# Side-chain replacements in a minibinder against nicotinamide mononucleotide adenylyltransferase

The target is nicotinamide mononucleotide adenylyltransferase from *Mytilus galloprovincialis*.

Target sequence: MASPRRVVLIACGSYNPVTNMHLRMFELARDSMNRTGRFKVIGGVISPVGDQYEKKDLQPAKHRCNMLREALTSSDWIRMDTWECEQPSWSRTALVLRHHQAILDGAATNNTNNPAPSKRRRREVNRDYINQDDDNANHNLRNKSNSVILFKFVLLL

Starting minibinder: MTVRELAEEVIKFRERKGKSASAFYRALAANDIGLIIELILDSIEAMTEDEFNEFWDIINEIAKEKGYDDF

A model of the two together, with the target as the first chain:
């Protein structure tokens, strides 16, 4: 009856290097979420850590990203995002998640009926801040139903 | 970390902050994975910025202890 919540899956990690298991975990997570009937997974994001992350034998992000790019040529729904590894210092997980959620919220708020382009201001004023394409109330349930929710999975199984 | 394990961490975090977790306990008892995930998402969305930062630091420390930080 009710439309499922739309979700983008994200997984931060070293990807040192990316493996088929990393990609399979995205497929398993999507199937698991979709099977509940409450969610529709509409995309996946691989977010490799930057070179400042303190881990033994971490290869340069440039190489890890090149290998990710090649591995993902066969995927129609998982993409790599380099924002995290382009930062001048290591980014806390919370910062990375807020960054991606803000982008997702901004894409929804850029509909033609959105009078305020700043996601940050809308967020601070109203948690239901994604407007519909129609006439709408600023903080109604319609905003929530159109939201794309970021879900970080840390491990499956 | 499984969905159930993540829910348990959200429960701990909520109870440490003096918030109810009764809905989580009911969803866990019913083994309703979809509802558990929905409760996790709602709880995280309701966090203040400081709570959000603290929560994900906790989750990352647990992942390190269990060897999962090399995803």
């Amino acid at each position: 009856m009710a439309s499922p919540r739309r979700v983008v899956l994200i997984a931060c990690g070293s990807y040192n290097p990316v493996t088929n298991m990393h990609l399979r975990m995205f497929e398993l997570a999507r199937d698991s979420m979709n099977r509940t009937g409450r969610f529709k997974v509409i995309g996946g994001v691989i977010s490799p850590v930057g070179d400042q992350y303190e881990k033994k034998d971490l290869q340069p992000a440039k190489h890890r990203c090149n290998m990710l790019r090649e591995a993902l040529t066969s995927s129609d729904w998982i993409r790599m995002d380099t924002w995290e590894c382009e930062q001048p210092s290591w980014s806390r997980t919370a910062l990375v998640l807020r960054h991606h959620q803000a982008i997702l919220d901004g894409a929804a708020t850029n509909n033609t009926n959105n009078p305020a382009p700043s996601k940050r201001r809308r967020r601070e004023v109203n948690r239901d801040y994604i407007n519909q394409d129609d006439d709408n109330a600023n903080h109604n349930l319609r905003n929530k139903s159109n939201s794309v929710i970021l879900f970080k999975f840390v491990l499956l199984l | 970390m499984t969905v159930r394990e993540l829910a348990e961490e959200v429960i701990k975090f909520r109870e440490r902050k003096g918030k109810s977790a009764s809905a989580f306990y009911r969803a866990l008892a019913a083994n309703d994975i979809g509802l558990i995930i929905e409760l996790i998402l709602d709880s995280i969305e309701a966090m203040t910025e400081d709570e959000f930062n603290e929560f994900w630091d906790i989750i990352n420390e647990i992942a390190k202890e269990k060897g999962y930080d090399d995803f």

All structures and changes in binding described here are computational predictions, not measurements.

## 1. I37V and D57P

The first round makes two replacements in the starting design, the initial reference. Binder Ile37, in helix 3, rests against target Met33 and Phe39, and binder Asp57, in helix 4, forms a salt bridge with target Arg92.

The pair is predicted to impair binding severely, and the binder can no longer be placed reliably. Valine may leave a hydrophobic gap and proline may disrupt the helix, but their effects cannot be separated.

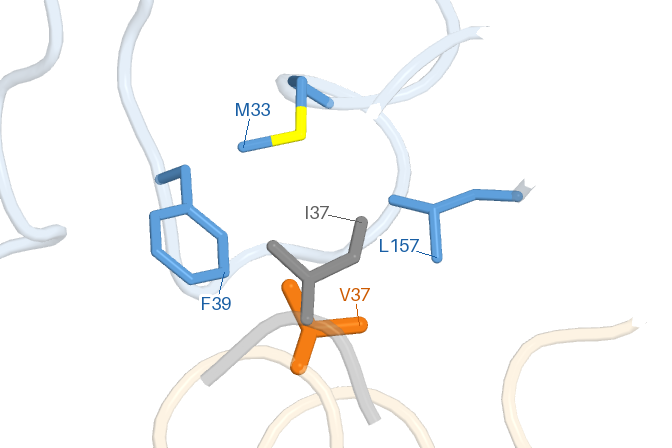
I37V beside target Met33, Phe39 and Leu157, with the old side chain gray, the new one orange and target residues blue. Each close-up shows one of several predicted models, with close polar atoms joined by dashes; some don't hold up in repeat predictions, and the text doesn't count them.

## 2. I37T

Ile37 alone is now replaced, offering threonine to target Met33 and Phe39. Predicted affinity is far lower, and the reference stands. No dependable binding arrangement emerges, which suggests that this nonpolar patch needs the bulk and hydrophobicity of isoleucine, both of which threonine reduces.

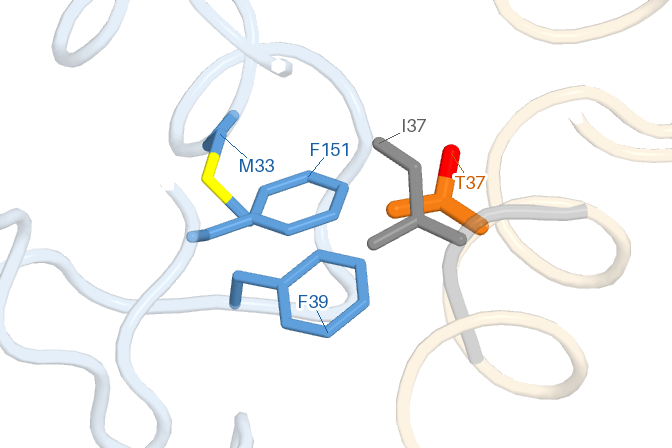
I37T with target Met33, Phe39 and Phe151.

## 3. D32W

Asp32, in a binder loop, forms a salt bridge with target Arg38. Its replacement by tryptophan is predicted to impair binding and is discarded. Trp32 finds no lasting partner, the binder shifts, and its Met1 leaves target Val154, although Ile37 and Phe71 gain contacts. Accommodating the large ring may matter more than losing the charge.

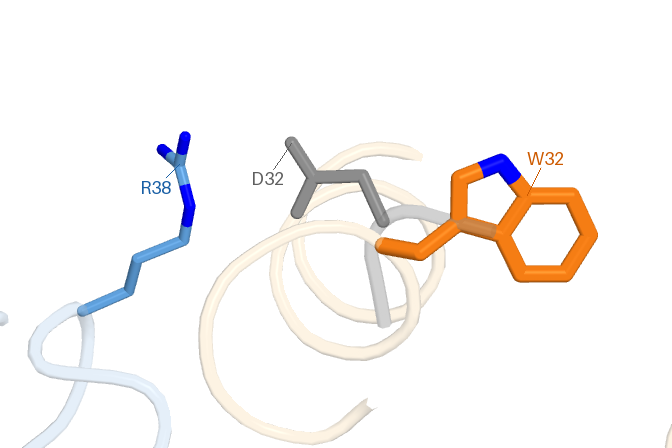
D32W with target Arg38.

## 4. I11V and K12A

Neither Ile11 nor Lys12, in binder helix 1, touches the target consistently. With both shortened, predicted affinity is higher, and this design becomes the reference.

The new residues also lack stable target contacts. Elsewhere, binder Asp32 loses its bridge to target Arg38, which thus seems dispensable, and binder Phe71 leaves target Met25. The contacts do not explain the gain, and neither replacement can be credited alone.

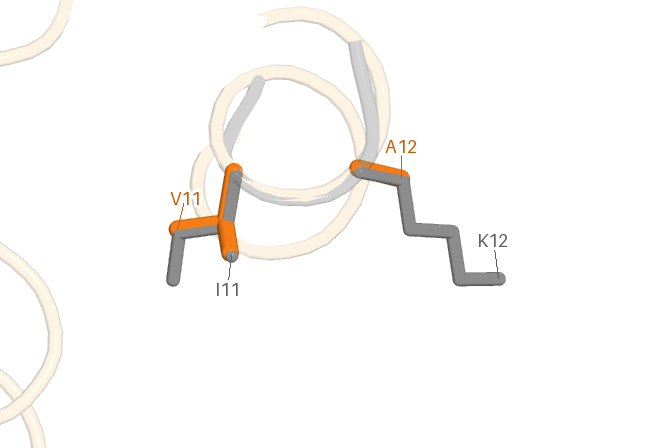
I11V and K12A, with no target residue near enough to draw.

## 5. N60D

Asn60, in binder helix 4, only grazes target Trp90 and Thr93. Aspartate here is predicted to improve binding and is carried forward.

Asp60 hydrogen-bonds to Thr93, including its backbone. A carboxylate is a stronger acceptor than an amide of similar size, so it probably anchors the helix better. Elsewhere, binder Ile37 gains contact with target Phe151, and binder Phe71 with target Ala11 and Tyr15.

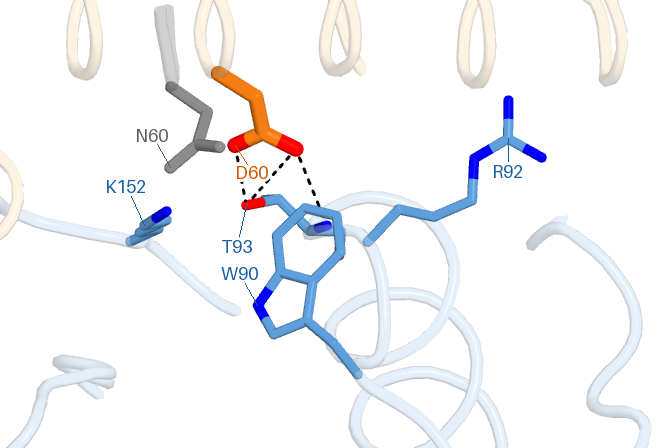
N60D among target Trp90, Arg92, Thr93 and Lys152.

## 6. E49D and D69F

In the reference, Glu49 of helix 4 has no persistent target partner, while loop residue Asp69 hydrogen-bonds to target Tyr53. Replacing both leaves predicted affinity about the same, and neither is kept.

Asp49 brushes target Arg98, Phe69 lies against target Met25, and binder Leu6 meets target Phe151. The added nonpolar contact may simply offset the lost hydrogen bond.

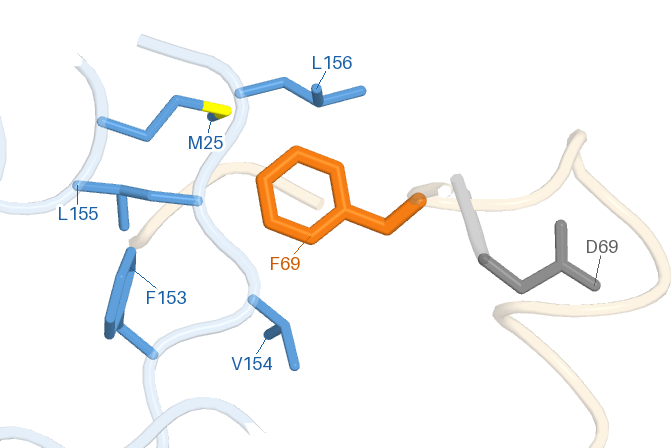
D69F, with the old binder overlaid on the new pose, near target Met25, Phe153, Val154, Leu155 and Leu156.

## 7. L41M and N53D

Binder Leu41, in helix 3, sits against target Arg5, Phe39, Ile149 and Phe151, and binder Asn53, in helix 4, hydrogen-bonds to target Arg98. Predicted binding is essentially unchanged by the two replacements, so the reference remains.

In a shifted pose, Met41 exchanges Arg5 for target Val7, and Asp53 forms salt bridges with target Arg92 and Arg98. Such bridges may bring little net benefit because charged groups must shed water to pair.

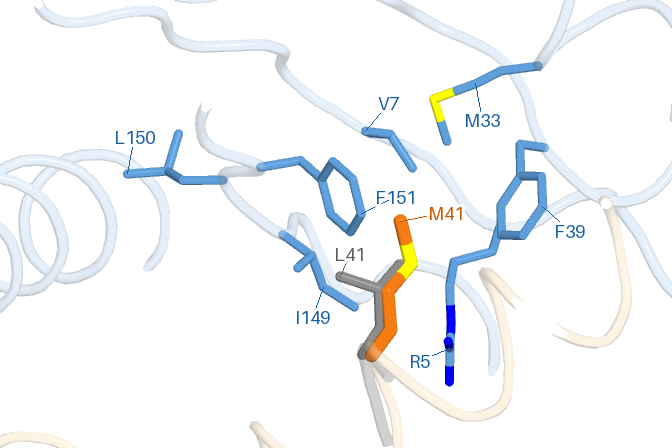
L41M among target Arg5, Val7, Met33, Phe39, Ile149, Leu150 and Phe151.

## 8. L41I and E45M

This round alters Leu41, in the same largely hydrophobic patch, together with its helix neighbour Glu45, which bridges to target Arg5 and contacts target Arg122. Predicted affinity hardly moves, and the pair is set aside.

Ile41 retains target Phe39, Ile149 and Phe151, while Met45 only skims Arg5. A new salt bridge between binder Glu49 and target Arg98 may compensate for the one lost.

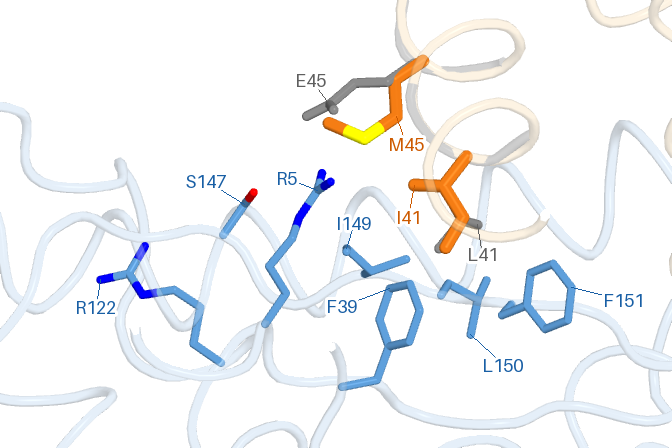
L41I and E45M with target Arg5, Phe39, Arg122, Ser147, Ile149, Leu150 and Phe151.

## 9. F52E

Phe52, in binder helix 4, lies across Ala94, Leu97 and Arg98 of a target helix. Replacement by glutamate is predicted to improve binding, giving a new reference.

Glu52 gives up Ala94 and Leu97, but stays against Arg98 and forms a salt bridge with it. Matching the arginine's charge appears to be worth more here than covering the adjacent nonpolar surface with a ring.

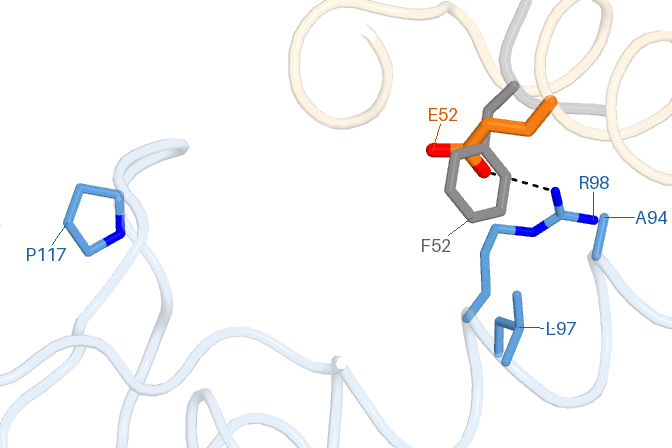
F52E with target Ala94, Leu97, Arg98 and Pro117.

## 10. W56M

One turn further along, binder Trp56 contacts target Thr93, Ala94, Leu97 and Lys152. Predicted affinity is lower with methionine, so tryptophan stays.

Met56 reaches only Ala94 and Leu97, and new contacts from binder Glu52 and Tyr68 do not make up the difference. The broad, rigid indole probably spans a surface that a slender, flexible chain cannot.

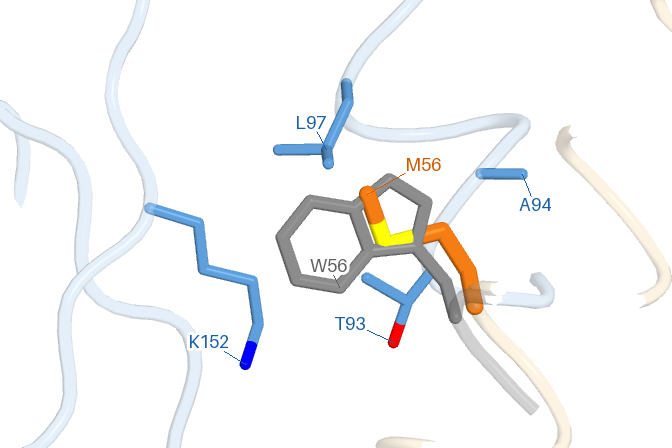
W56M against target Thr93, Ala94, Leu97 and Lys152.

## 11. D42A

Asp42, in binder helix 3, is salt-bridged to target Arg5. Trimming it to alanine has little effect on predicted binding and is not adopted.

The binder shifts, Ala42 lightly touches target Asn140, and Glu52 loses its close fit against target Arg98. The Asp42 bridge may be expendable because nearby binder Glu45 can also pair with Arg5.

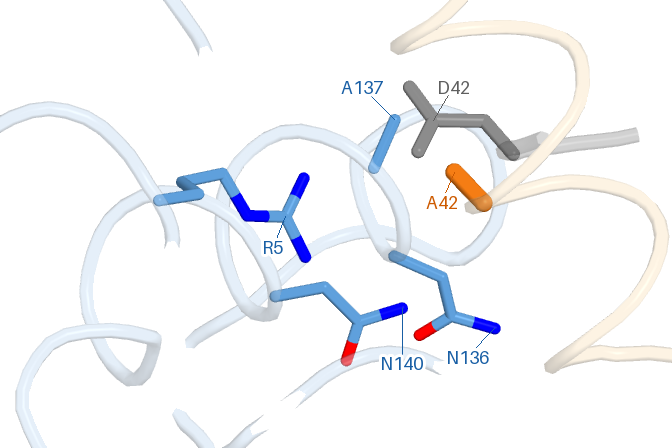
D42A with target Arg5, Asn136, Ala137 and Asn140.

## 12. E49Q and D60I

Binder Glu49 now leans on target Arg98, while Asp60 hydrogen-bonds to target Thr93 and bridges to target Lys152. Removing both charges is predicted to impair binding, and the reference is retained.

Gln49 still meets Arg98, whereas Ile60 touches Thr93 without either polar bond. The binder moves, gaining contacts with target His22 and Cys12 but losing those with Ile149 and the backbones of Ser14 and Leu155. Loss of the Asp60 carboxylate is a plausible cause, consistent with round 5, though it is not isolated here.

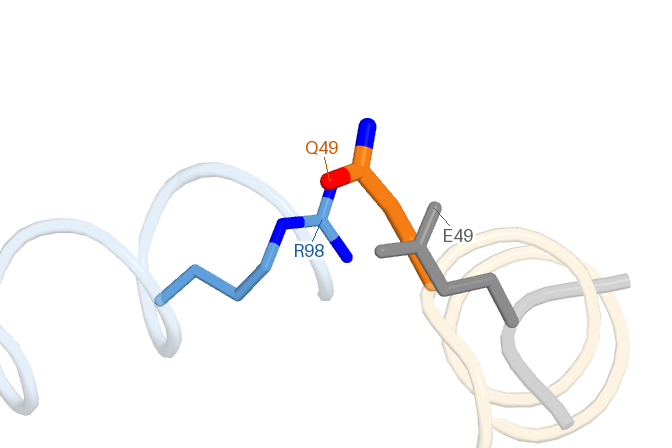
E49Q beside target Arg98.

## 13. L35M

Leu35, in binder helix 3, rests on target Arg38. Predicted affinity is similar with methionine, and leucine is kept. Met35 makes the same contact, suggesting that either nonpolar chain can lie along the arginine.

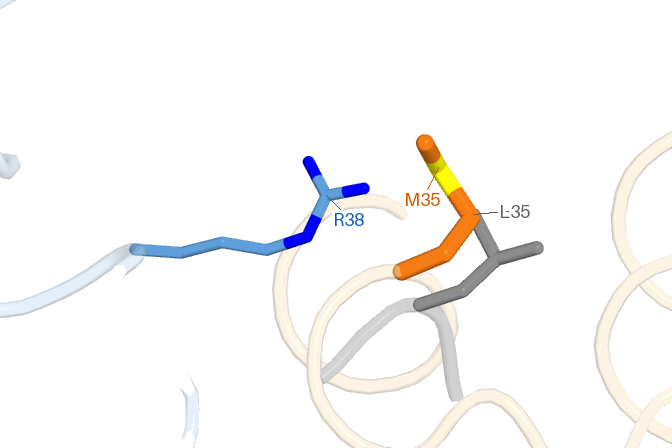
L35M beside target Arg38.

## 14. G34Y

Gly34, also in binder helix 3, makes marginal contact with target Thr36, Arg38 and Phe39. Tyrosine here is predicted to impair binding and is rejected.

Tyr34 engages only Thr36, and binder Glu52 fits less closely against target Arg98. Glycine may allow a close approach of the helix that a bulky ring hinders.

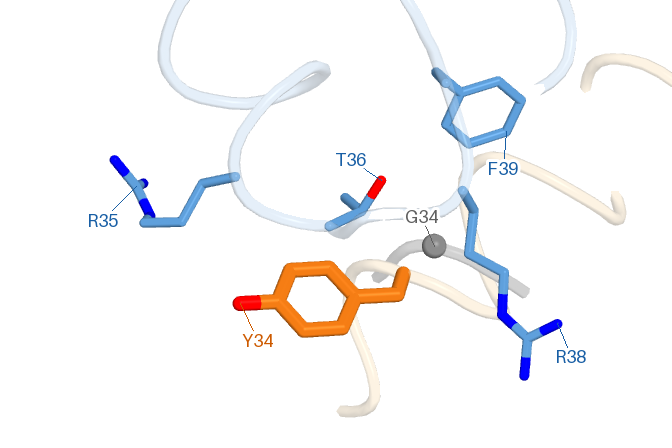
G34Y near target Arg35, Thr36, Arg38 and Phe39.

## 15. L41V and F71L

Binder Leu41 contacts target Phe39, Ile149 and Phe151. The binder's terminal Phe71 nestles among target Ala11, Tyr15, Met25 and Phe153, with a backbone hydrogen bond to Ser14. Shrinking both leaves predicted affinity roughly level, and the reference holds.

Val41 loses Phe39. Leu71 lies against target His22 and Met25 and bonds to the backbones of both Ser14 and Tyr15, which may balance the reduced bulk.

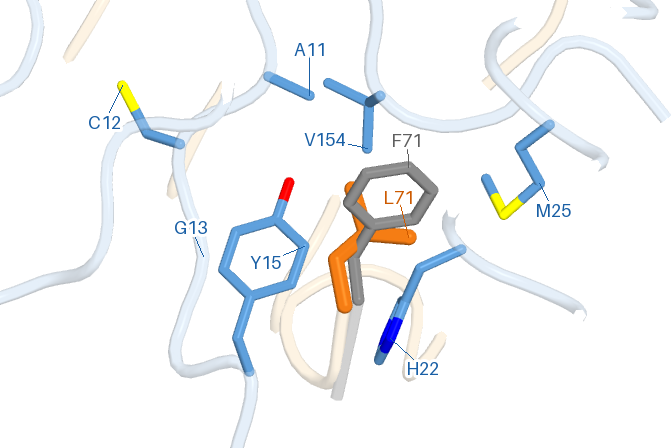
F71L among target Ala11, Cys12, Gly13, Tyr15, His22, Met25 and Val154.

## 16. E38D

Glu38, in binder helix 3, pairs with target Arg38. The shorter aspartate is predicted to leave binding much as it is and is not carried forward.

Asp38 bridges to target Arg5 as well as Arg38 and touches Phe39. Either acid seems adequate, perhaps because Arg5 already has acidic partners.

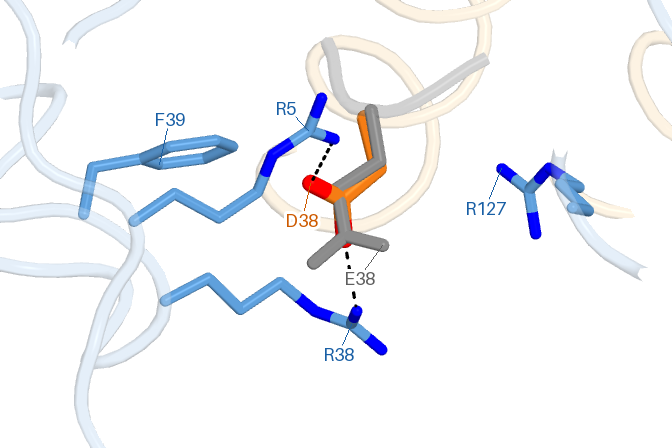
E38D with target Arg5, Arg38, Phe39 and Arg127.

## 17. F71M

Methionine replaces binder Phe71, whose ring contacts target Ala11, Tyr15, Met25 and Phe153 and whose backbone bonds to Ser14. Predicted affinity is comparable, so phenylalanine remains.

Met71 preserves the side-chain contacts and adds target His22, but loses the backbone bond. This pocket apparently accepts hydrophobic bulk without requiring an aromatic ring.

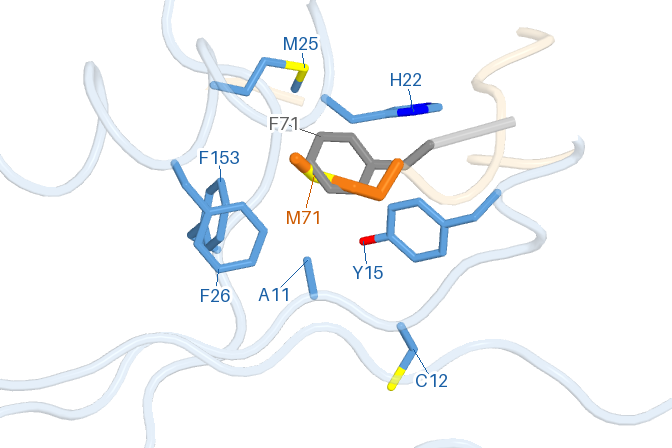
F71M among target Ala11, Cys12, Tyr15, His22, Met25, Phe26 and Phe153.

## The final design and what the target favors

The best design is the reference from round 9, carrying I11V, K12A, F52E and N60D. Its predicted affinity is far higher than that of the starting design, and its interface is modelled with confidence.

Final sequence: MTVRELAEEVVAFRERKGKSASAFYRALAANDIGLIIELILDSIEAMTEDEENEFWDIIDEIAKEKGYDDF

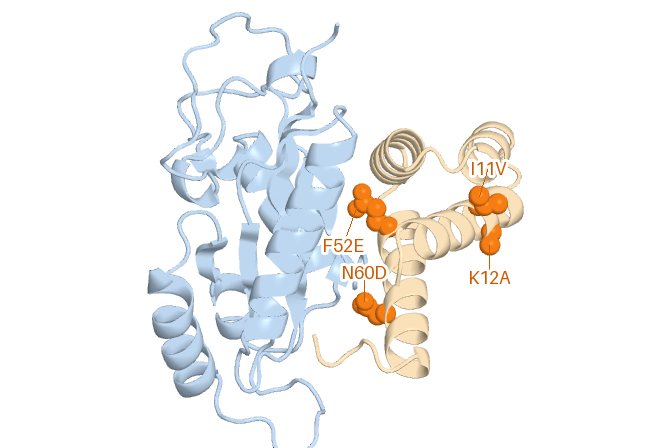
The final complex, with the target pale blue, the binder pale orange and side chains that differ from the start as orange spheres.

The predictions favor hydrophobic anchors bordered by acidic residues. On binder helix 3, Ile37 and Leu41 cover target Met33, Phe39, Ile149 and Phe151. Position 37 favors isoleucine, while position 41 tolerates methionine, isoleucine or valine, each tested only alongside another replacement. Binder Glu38, Asp42 and Glu45 meet target Arg38 and Arg5, apparently with some redundancy.

On helix 4, the favored arrangement is a broad Trp56 between two carboxylates: Glu52 facing target Arg98, and Asp60 facing target Thr93 and Lys152. Binder position 71 suits a sizeable nonpolar side chain. Val11 and Ala12 are favored as a pair, for reasons the contacts do not reveal.

The predictions argue against a small polar residue at binder position 37, a slimmer one at 56, and large aromatic rings at 32 or 34. Proline at 57 and isoleucine at 60 are also suspect, although neither is tested alone. Additional salt bridges do not by themselves ensure higher predicted affinity.